# Mutating a minibinder against a DUF2442 protein

The target is a DUF2442 domain-containing protein from Eubacteriales, and the sequence used may be just one domain of it.

Target sequence: MYIIDGIAYASQKMQETFVTAVKPLDDMMMIVTFGSGEKRLYDASQLLDFPAFQPLKDETVFMNAKVEYGVVTWADGEIDIAPETMYENSYEYQ

The starting binder had 89 residues: NNVVEYEVFRYKPYIRILFRLGDKEYSAFIVRDGDYYIARIWEDENGIQVPAAGVIEIREEDIENIANGDDDEDDIIKLLDILADAILQ

Backbone model:
């Protein structure tokens, strides 16, 4: 990691890697819109391997996803996912 | 606290902080919510950032210099101590 004036150049993607909209789909898929306007398709089923995300097994919880100040959340903000996780592990979407 | 290295990014309205505590890497995402700030913290587990703490309320007095770009190193270390304490609880 390289820092200039307290800002790392390798982190320019991170500057726009915050979420502005999310649309949950069938099979734990999600369309995620990022600050750049880019939309990506995220497979949230991988999260079920981690205890913090186990409640997403409940389709009602999963489908009630929200965006809170740039972050996708579920269960009234009790479950949150880093925008970087979604961006780095998603597929291109048109 | 044992913060080894850090980076602070100010992308209005967000503040992001990447930091290492011990041998683990963390990221914090901080945003103003009315009269205070809220922070979310994740630990990097092999490319997946998993929640490392509950949502943290940060008083304006503990972050205002950082948020306004008027901070010095002591301001940043104070904030990092708050974040690290939340992780270690």
């Amino acid at each position: 990691m390289y820092i200039i004036d307290g800002i790392a150049y390798a982190s320019q993607k991170m500057q726009e890697t915050f979420v502005t909209a999310v649309k949950p789909l069938d099979d734990m898929m999600m369309i995620v819109t990022f600050g750049s306007g880019e939309k990506r398709l995220y497979d949230a089923s991988q999260l079920l391997d981690f205890p913090a995300f186990q409640p997403l097994k409940d389709e009602t919880v999963f489908m009630n996803a929200k965006v809170e100040y740039g972050v996708v959340t579920w269960a009234d903000g009790e479950i949150d996912i880093a925008p970087e996780t979604m961006y780095e592990n998603s597929y291109e979407y048109q | 606290n044992n913060v080894v290295e850090y980076e602070v990014f100010r992308y209005k309205p967000y503040i992001r902080i990447l930091f290492r505590l011990g041998d683990k890497e963390y990221s914090a995402f901080i945003v103003r919510d009315g009269d205070y700030y809220i922070a979310r913290i994740w630990e990097d587990e092999n490319g997946i950032q998993v929640p490392a703490a509950g949502v943290i309320e940060i008083r304006e007095e503990d972050i205002e210099n950082i948020a306004n770009g008027d901070d010095d190193e002591d301001d940043i270390i104070k904030l990092l101590d708050i974040l690290a304490d939340a992780i270690l609880q």

The target's site combines aromatic residues (Phe18, Phe50, Phe53, Tyr69), acidic residues (Glu68, Asp80, Glu84) and a loop running through Met14 to Thr17. All structures and outcomes here were computed, not measured, and real binding may differ. Each trial mutated the best binder so far, called the baseline.

## Trial 1: Y11R

The predicted annotation for Y11R was strongly affinity-reducing. Binder Tyr11, on the first strand, had packed against target Met14 and Gln15. With arginine, no reliable pose emerged, suggesting that a flexible, charged chain was a poor substitute for the ring.

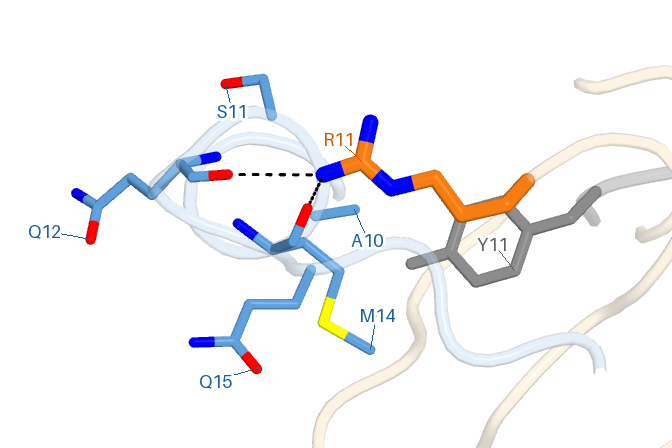
Y11R near target Met14 and Gln15, with the old side chain gray, the new one orange and target residues blue. Dashes in these pictures mark polar contacts in a single prediction; a bond that most other predictions lack is treated as absent in the text.

## Trial 2: V55F

Honestly, the V55F mutant looked like a big step backward in predicted binding. The binder's loop residue Val55 had only grazed target Gly77 and Asp80. Phenylalanine left the placement of the binder uncertain, perhaps because the ring lacked room.

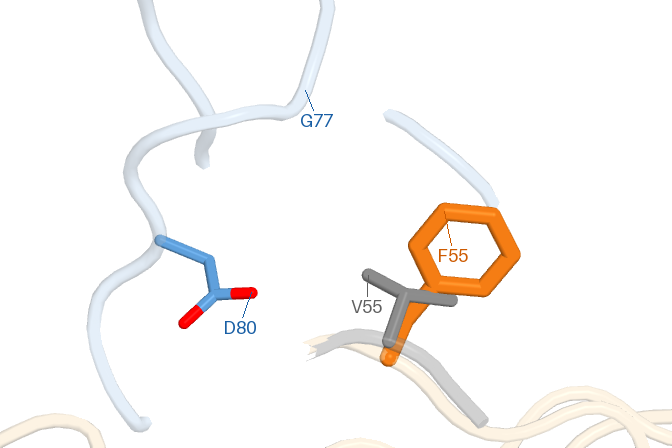
V55F beside target Gly77 and Asp80.

## Trial 3: Q49D and G69D

In the Q49D/G69D variant, the modelled interaction was weakened. Binder Gln49, on the fifth strand, had packed on target Ala82 and made several hydrogen bonds with Thr85. Aspartate kept the packing but lost the bonds involving backbone atoms. Binder loop position 69 made no lasting contact either way. The lost bonds may explain the result, but neither mutation was tested alone.

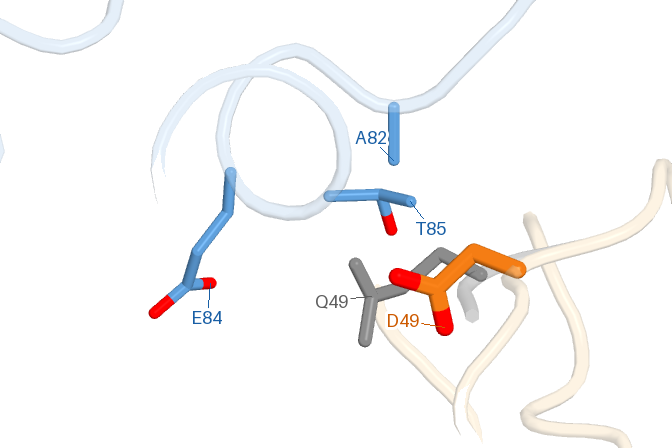
Q49D with target Ala82, Glu84 and Thr85.

## Trial 4: P51R

P51R was expected to weaken binding. Binder Pro51, on the fifth strand, had rested against target Ala52 and Phe53. Arginine instead formed a salt bridge with target Asp80 and a hydrogen bond to the Gly77 backbone, and the binder shifted. The new polar contacts apparently did not repay the lost hydrophobic fit.

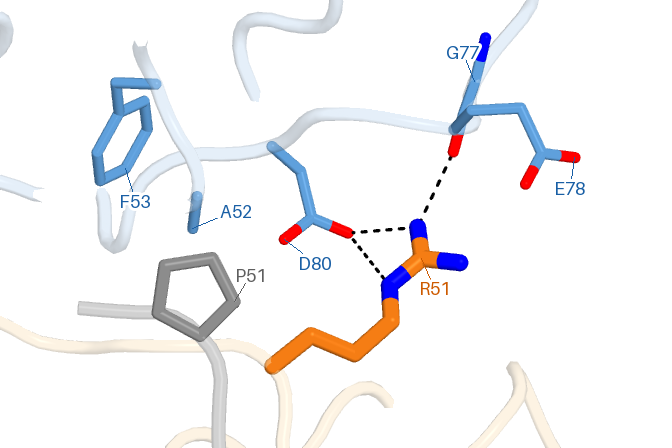
P51R with target Ala52, Phe53, Gly77 and Asp80.

## Trial 5: V55S

The computed annotation for V55S was affinity-reducing. Serine lost valine's light touch on target Gly77 and Asp80. Since both a larger and a smaller, polar residue fared worse, this binder loop seemed to suit a compact hydrophobic side chain.

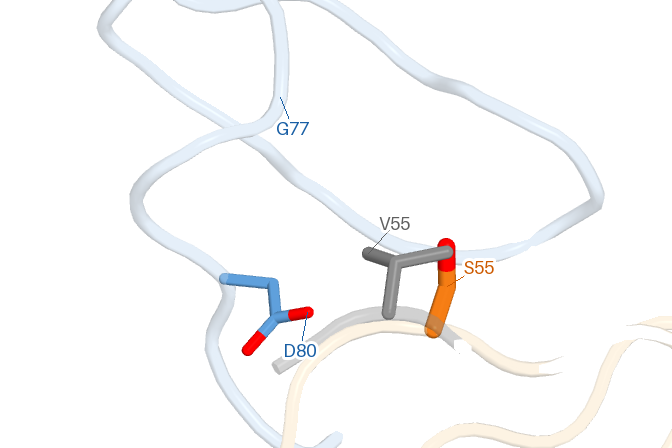
V55S beside target Gly77 and Asp80.

## Trial 6: R40K

Frankly, the R40K mutant looked like a major setback in the prediction. Binder Arg40, on the fourth strand, had formed salt bridges with target Glu68 and Asp80 while packing on Val71. Lysine kept the charge but gave no dependable pose. Arginine's broad guanidinium group was probably needed to engage both acids.

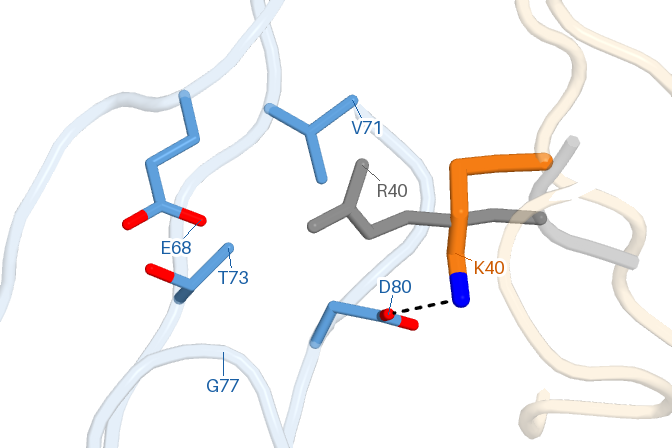
R40K with target Glu68, Val71 and Asp80.

## Trial 7: R16I

In the R16I variant, the predicted interaction was weakened. Binder Arg16, on the second strand, had hydrogen-bonded to the backbone of target Met14 and Thr17 and formed a salt bridge with Glu84. Isoleucine packed on target Met14 and Phe18 but could make none of those polar contacts, a likely reason for the decline.

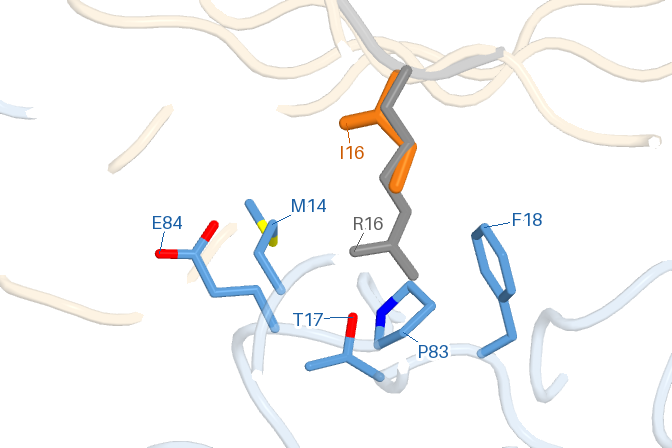
R16I with target Met14, Thr17, Phe18 and Glu84.

## Trial 8: Y6A

Y6A was expected to reduce binding. Binder Tyr6, on the first strand, had no stable target contact, and alanine merely brushed target Ile4. Elsewhere, binder Arg16 lost its bond to the target Thr17 backbone, so the tyrosine may have supported the interface indirectly.

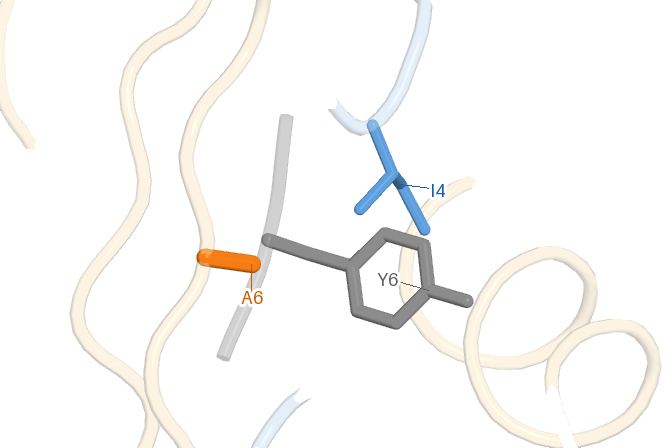
Y6A near target Ile4.

## Trial 9: F29L and G54K

The predicted annotation for F29L with G54K was affinity-enhancing. Binder Phe29, on the third strand, had packed on target Phe18 and Val71, whereas leucine only skimmed Tyr69, Val71 and Pro83. Binder loop position 54 made no lasting contact before or after. Meanwhile, binder Tyr11 traded target Met14 for Phe18. That repacking may have helped, but neither mutation could be credited alone. Both entered the baseline.

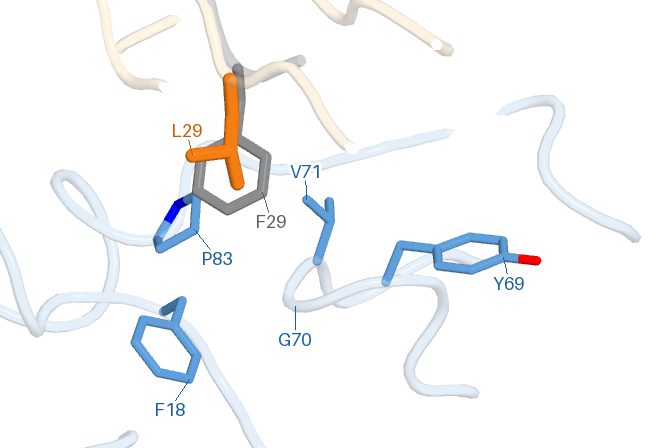
F29L with target Phe18, Tyr69, Val71 and Pro83.

## Trial 10: R16K

The R16K mutant honestly looked like a step backward in modelled binding. Lysine retained the packing on target Met14 and the salt bridge with Glu84, but lost the backbone hydrogen bonds to Met14 and Thr17. Isoleucine had lost them too, which suggested that those bonds mattered and charge alone was insufficient.

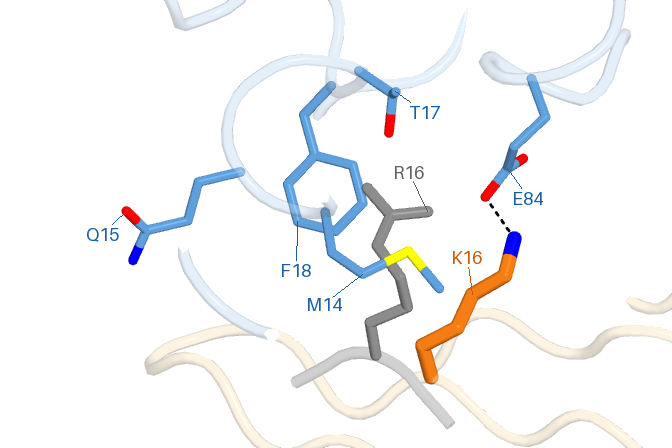
R16K with target Met14, Thr17 and Glu84.

## Trial 11: K12E

In the K12E variant, the computed interaction was strengthened. Neither side chain at this binder loop position held a target contact, although binder Leu18 gained packing on target Met14. The contacts did not clearly explain why reversing the charge helped. K12E was carried forward.

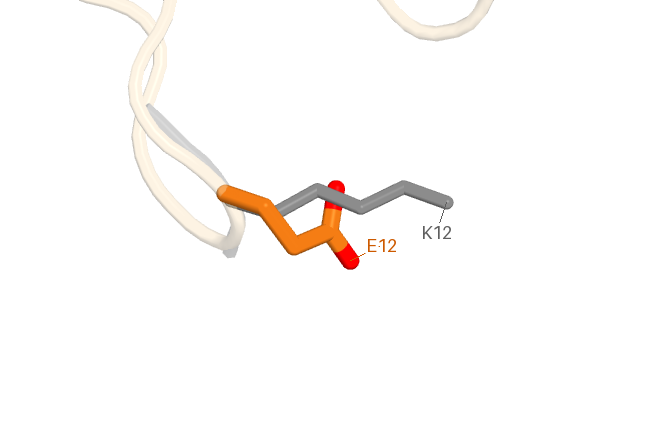
K12E, with no target residue close enough to be drawn.

## Trial 12: P13R

P13R was expected to weaken binding sharply. The binder's loop residue Pro13 had no persistent target contact. Arginine packed on target Phe18, but the pose moved: binder Tyr11 lost Phe18, and binder Tyr14 lost target Tyr69. Proline's rigidity may have held these neighbouring rings in place.

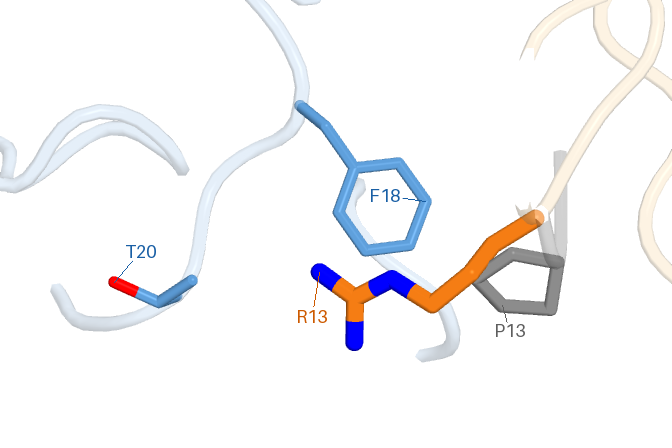
P13R near target Phe18 and Thr20.

## Trial 13: Q49E

The modelled annotation for Q49E was strongly affinity-reducing. Glutamate kept glutamine's packing on target Ala82 and some of its hydrogen bonds with Thr85, but brought a negative charge close to Glu84. Repulsion was a plausible cause, and the earlier variant containing Asp49 had also fared poorly.

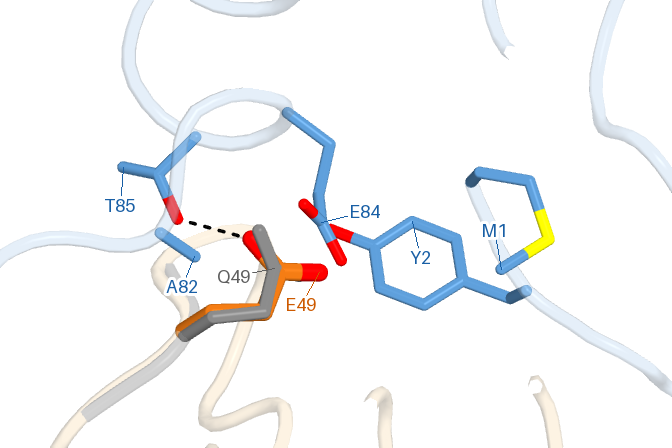
Q49E with target Ala82, Glu84 and Thr85.

## Trial 14: Y11F

Honestly, the Y11F mutant looked like an improvement in predicted binding. Phenylalanine kept tyrosine's packing on target Gln15 and Phe18 and added Glu16. Binder Arg16 gained a hydrogen bond to the target Gln15 backbone, and binder Ser27 gained one to Glu84, while several contacts with Met14 disappeared. Removing the hydroxyl may have let the ring settle better against the target loop. Y11F joined the baseline.

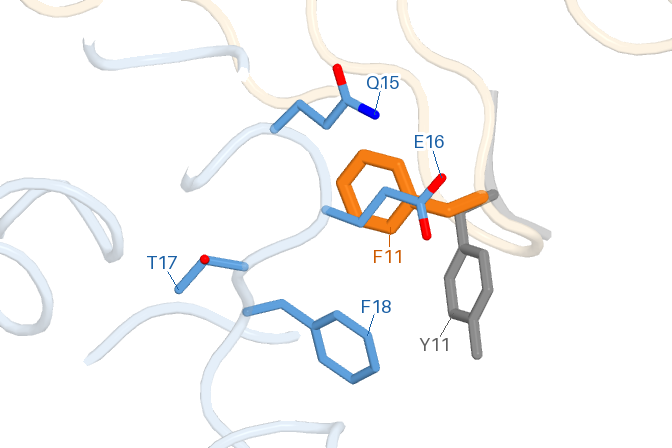
Y11F with target Gln15, Glu16 and Phe18.

## Trial 15: E5S

In the E5S variant, the predicted interaction was roughly preserved. Binder Glu5, in a loop, had packed on target Ile4, and serine gave up that contact, which apparently contributed little. The baseline kept Glu5.

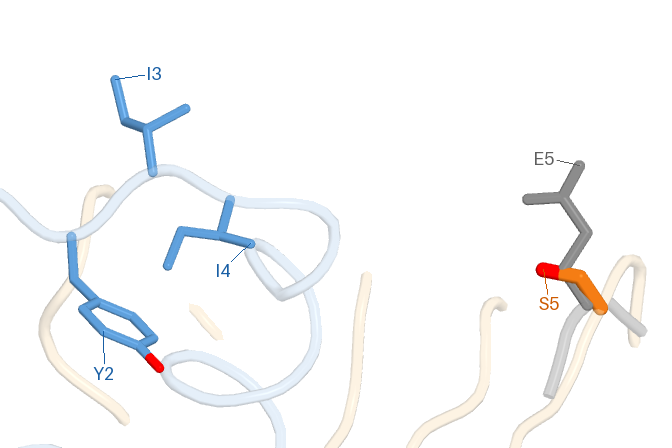
E5S near target Tyr2, Ile3 and Ile4.

## Trial 16: P13R and Q49E

Together, P13R and Q49E were expected to weaken binding. Binder Arg13 gained a salt bridge with target Glu16, packing on Phe18 and a hydrogen bond to the Gly35 backbone. Binder Glu49 still bonded to target Thr85 but again lay near Glu84. The pose shifted, separating binder Phe11 from target Phe18 and binder Tyr14 from target Tyr69. The decline was milder than for either mutation alone, though the baseline had since changed.

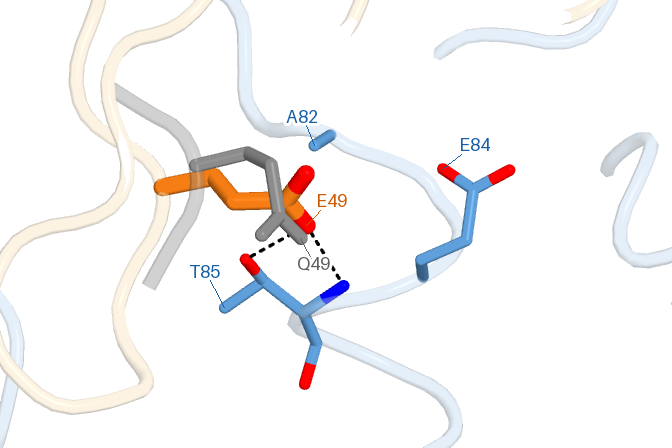
Q49E in the double mutant, with target Ala82, Glu84 and Thr85.

## Trial 17: Y14V

The computed annotation for Y14V was strongly affinity-reducing. Binder Tyr14, on the second strand, had packed on target Phe18, Tyr69 and Gly70 and hydrogen-bonded to the Gly70 backbone. Valine kept none of these contacts, presumably being too short to reach and lacking a hydroxyl.

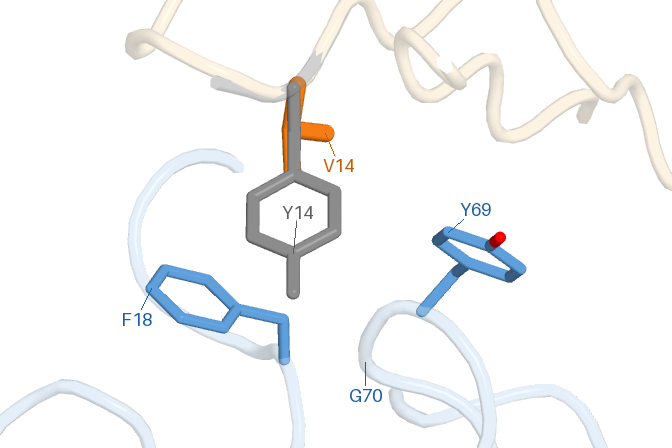
Y14V with target Phe18, Tyr69 and Gly70.

## The resulting design

The best design carried Y11F, K12E, F29L and G54K. Its predicted binding was far better than that of the starting binder, and its interface was modelled with confidence.

Final sequence: NNVVEYEVFRFEPYIRILFRLGDKEYSALIVRDGDYYIARIWEDENGIQVPAAKVIEIREEDIENIANGDDDEDDIIKLLDILADAILQ

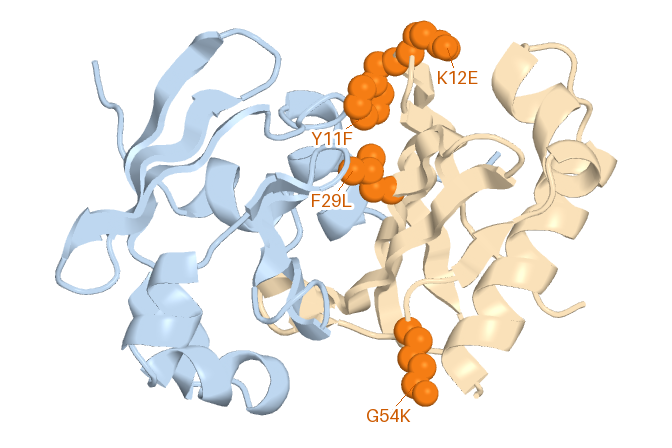
The whole final complex, with the target pale blue, the binder pale orange and the side chains that differ from the start as orange spheres.

## What this target wants from a binder

The predictions favored aromatic rings around target Phe18: phenylalanine at binder position 11 and tyrosine at 14, which also reached target Tyr69 and Gly70. They favored arginine over lysine at binder positions 16 and 40, where it could bond to the target loop backbone and Glu84, or bridge Glu68 and Asp80.

Further along, the predictions favored neutral binder Gln49 against target Thr85 and compact Pro51 against target Ala52 and Phe53. Binder Trp42 contacted target Val71 and Asp80 through Ala82, and binder Ile48 and Val50 covered target Phe50, though these three were never mutated.

The predictions argued against an acid at binder position 49, and against arginine at 11, 13 or 51, even where it made new contacts. They also favored keeping binder Tyr6, Pro13 and Val55, preferring Glu12, and pairing Leu29 with Lys54, so residues that scarcely touched the target still deserved care.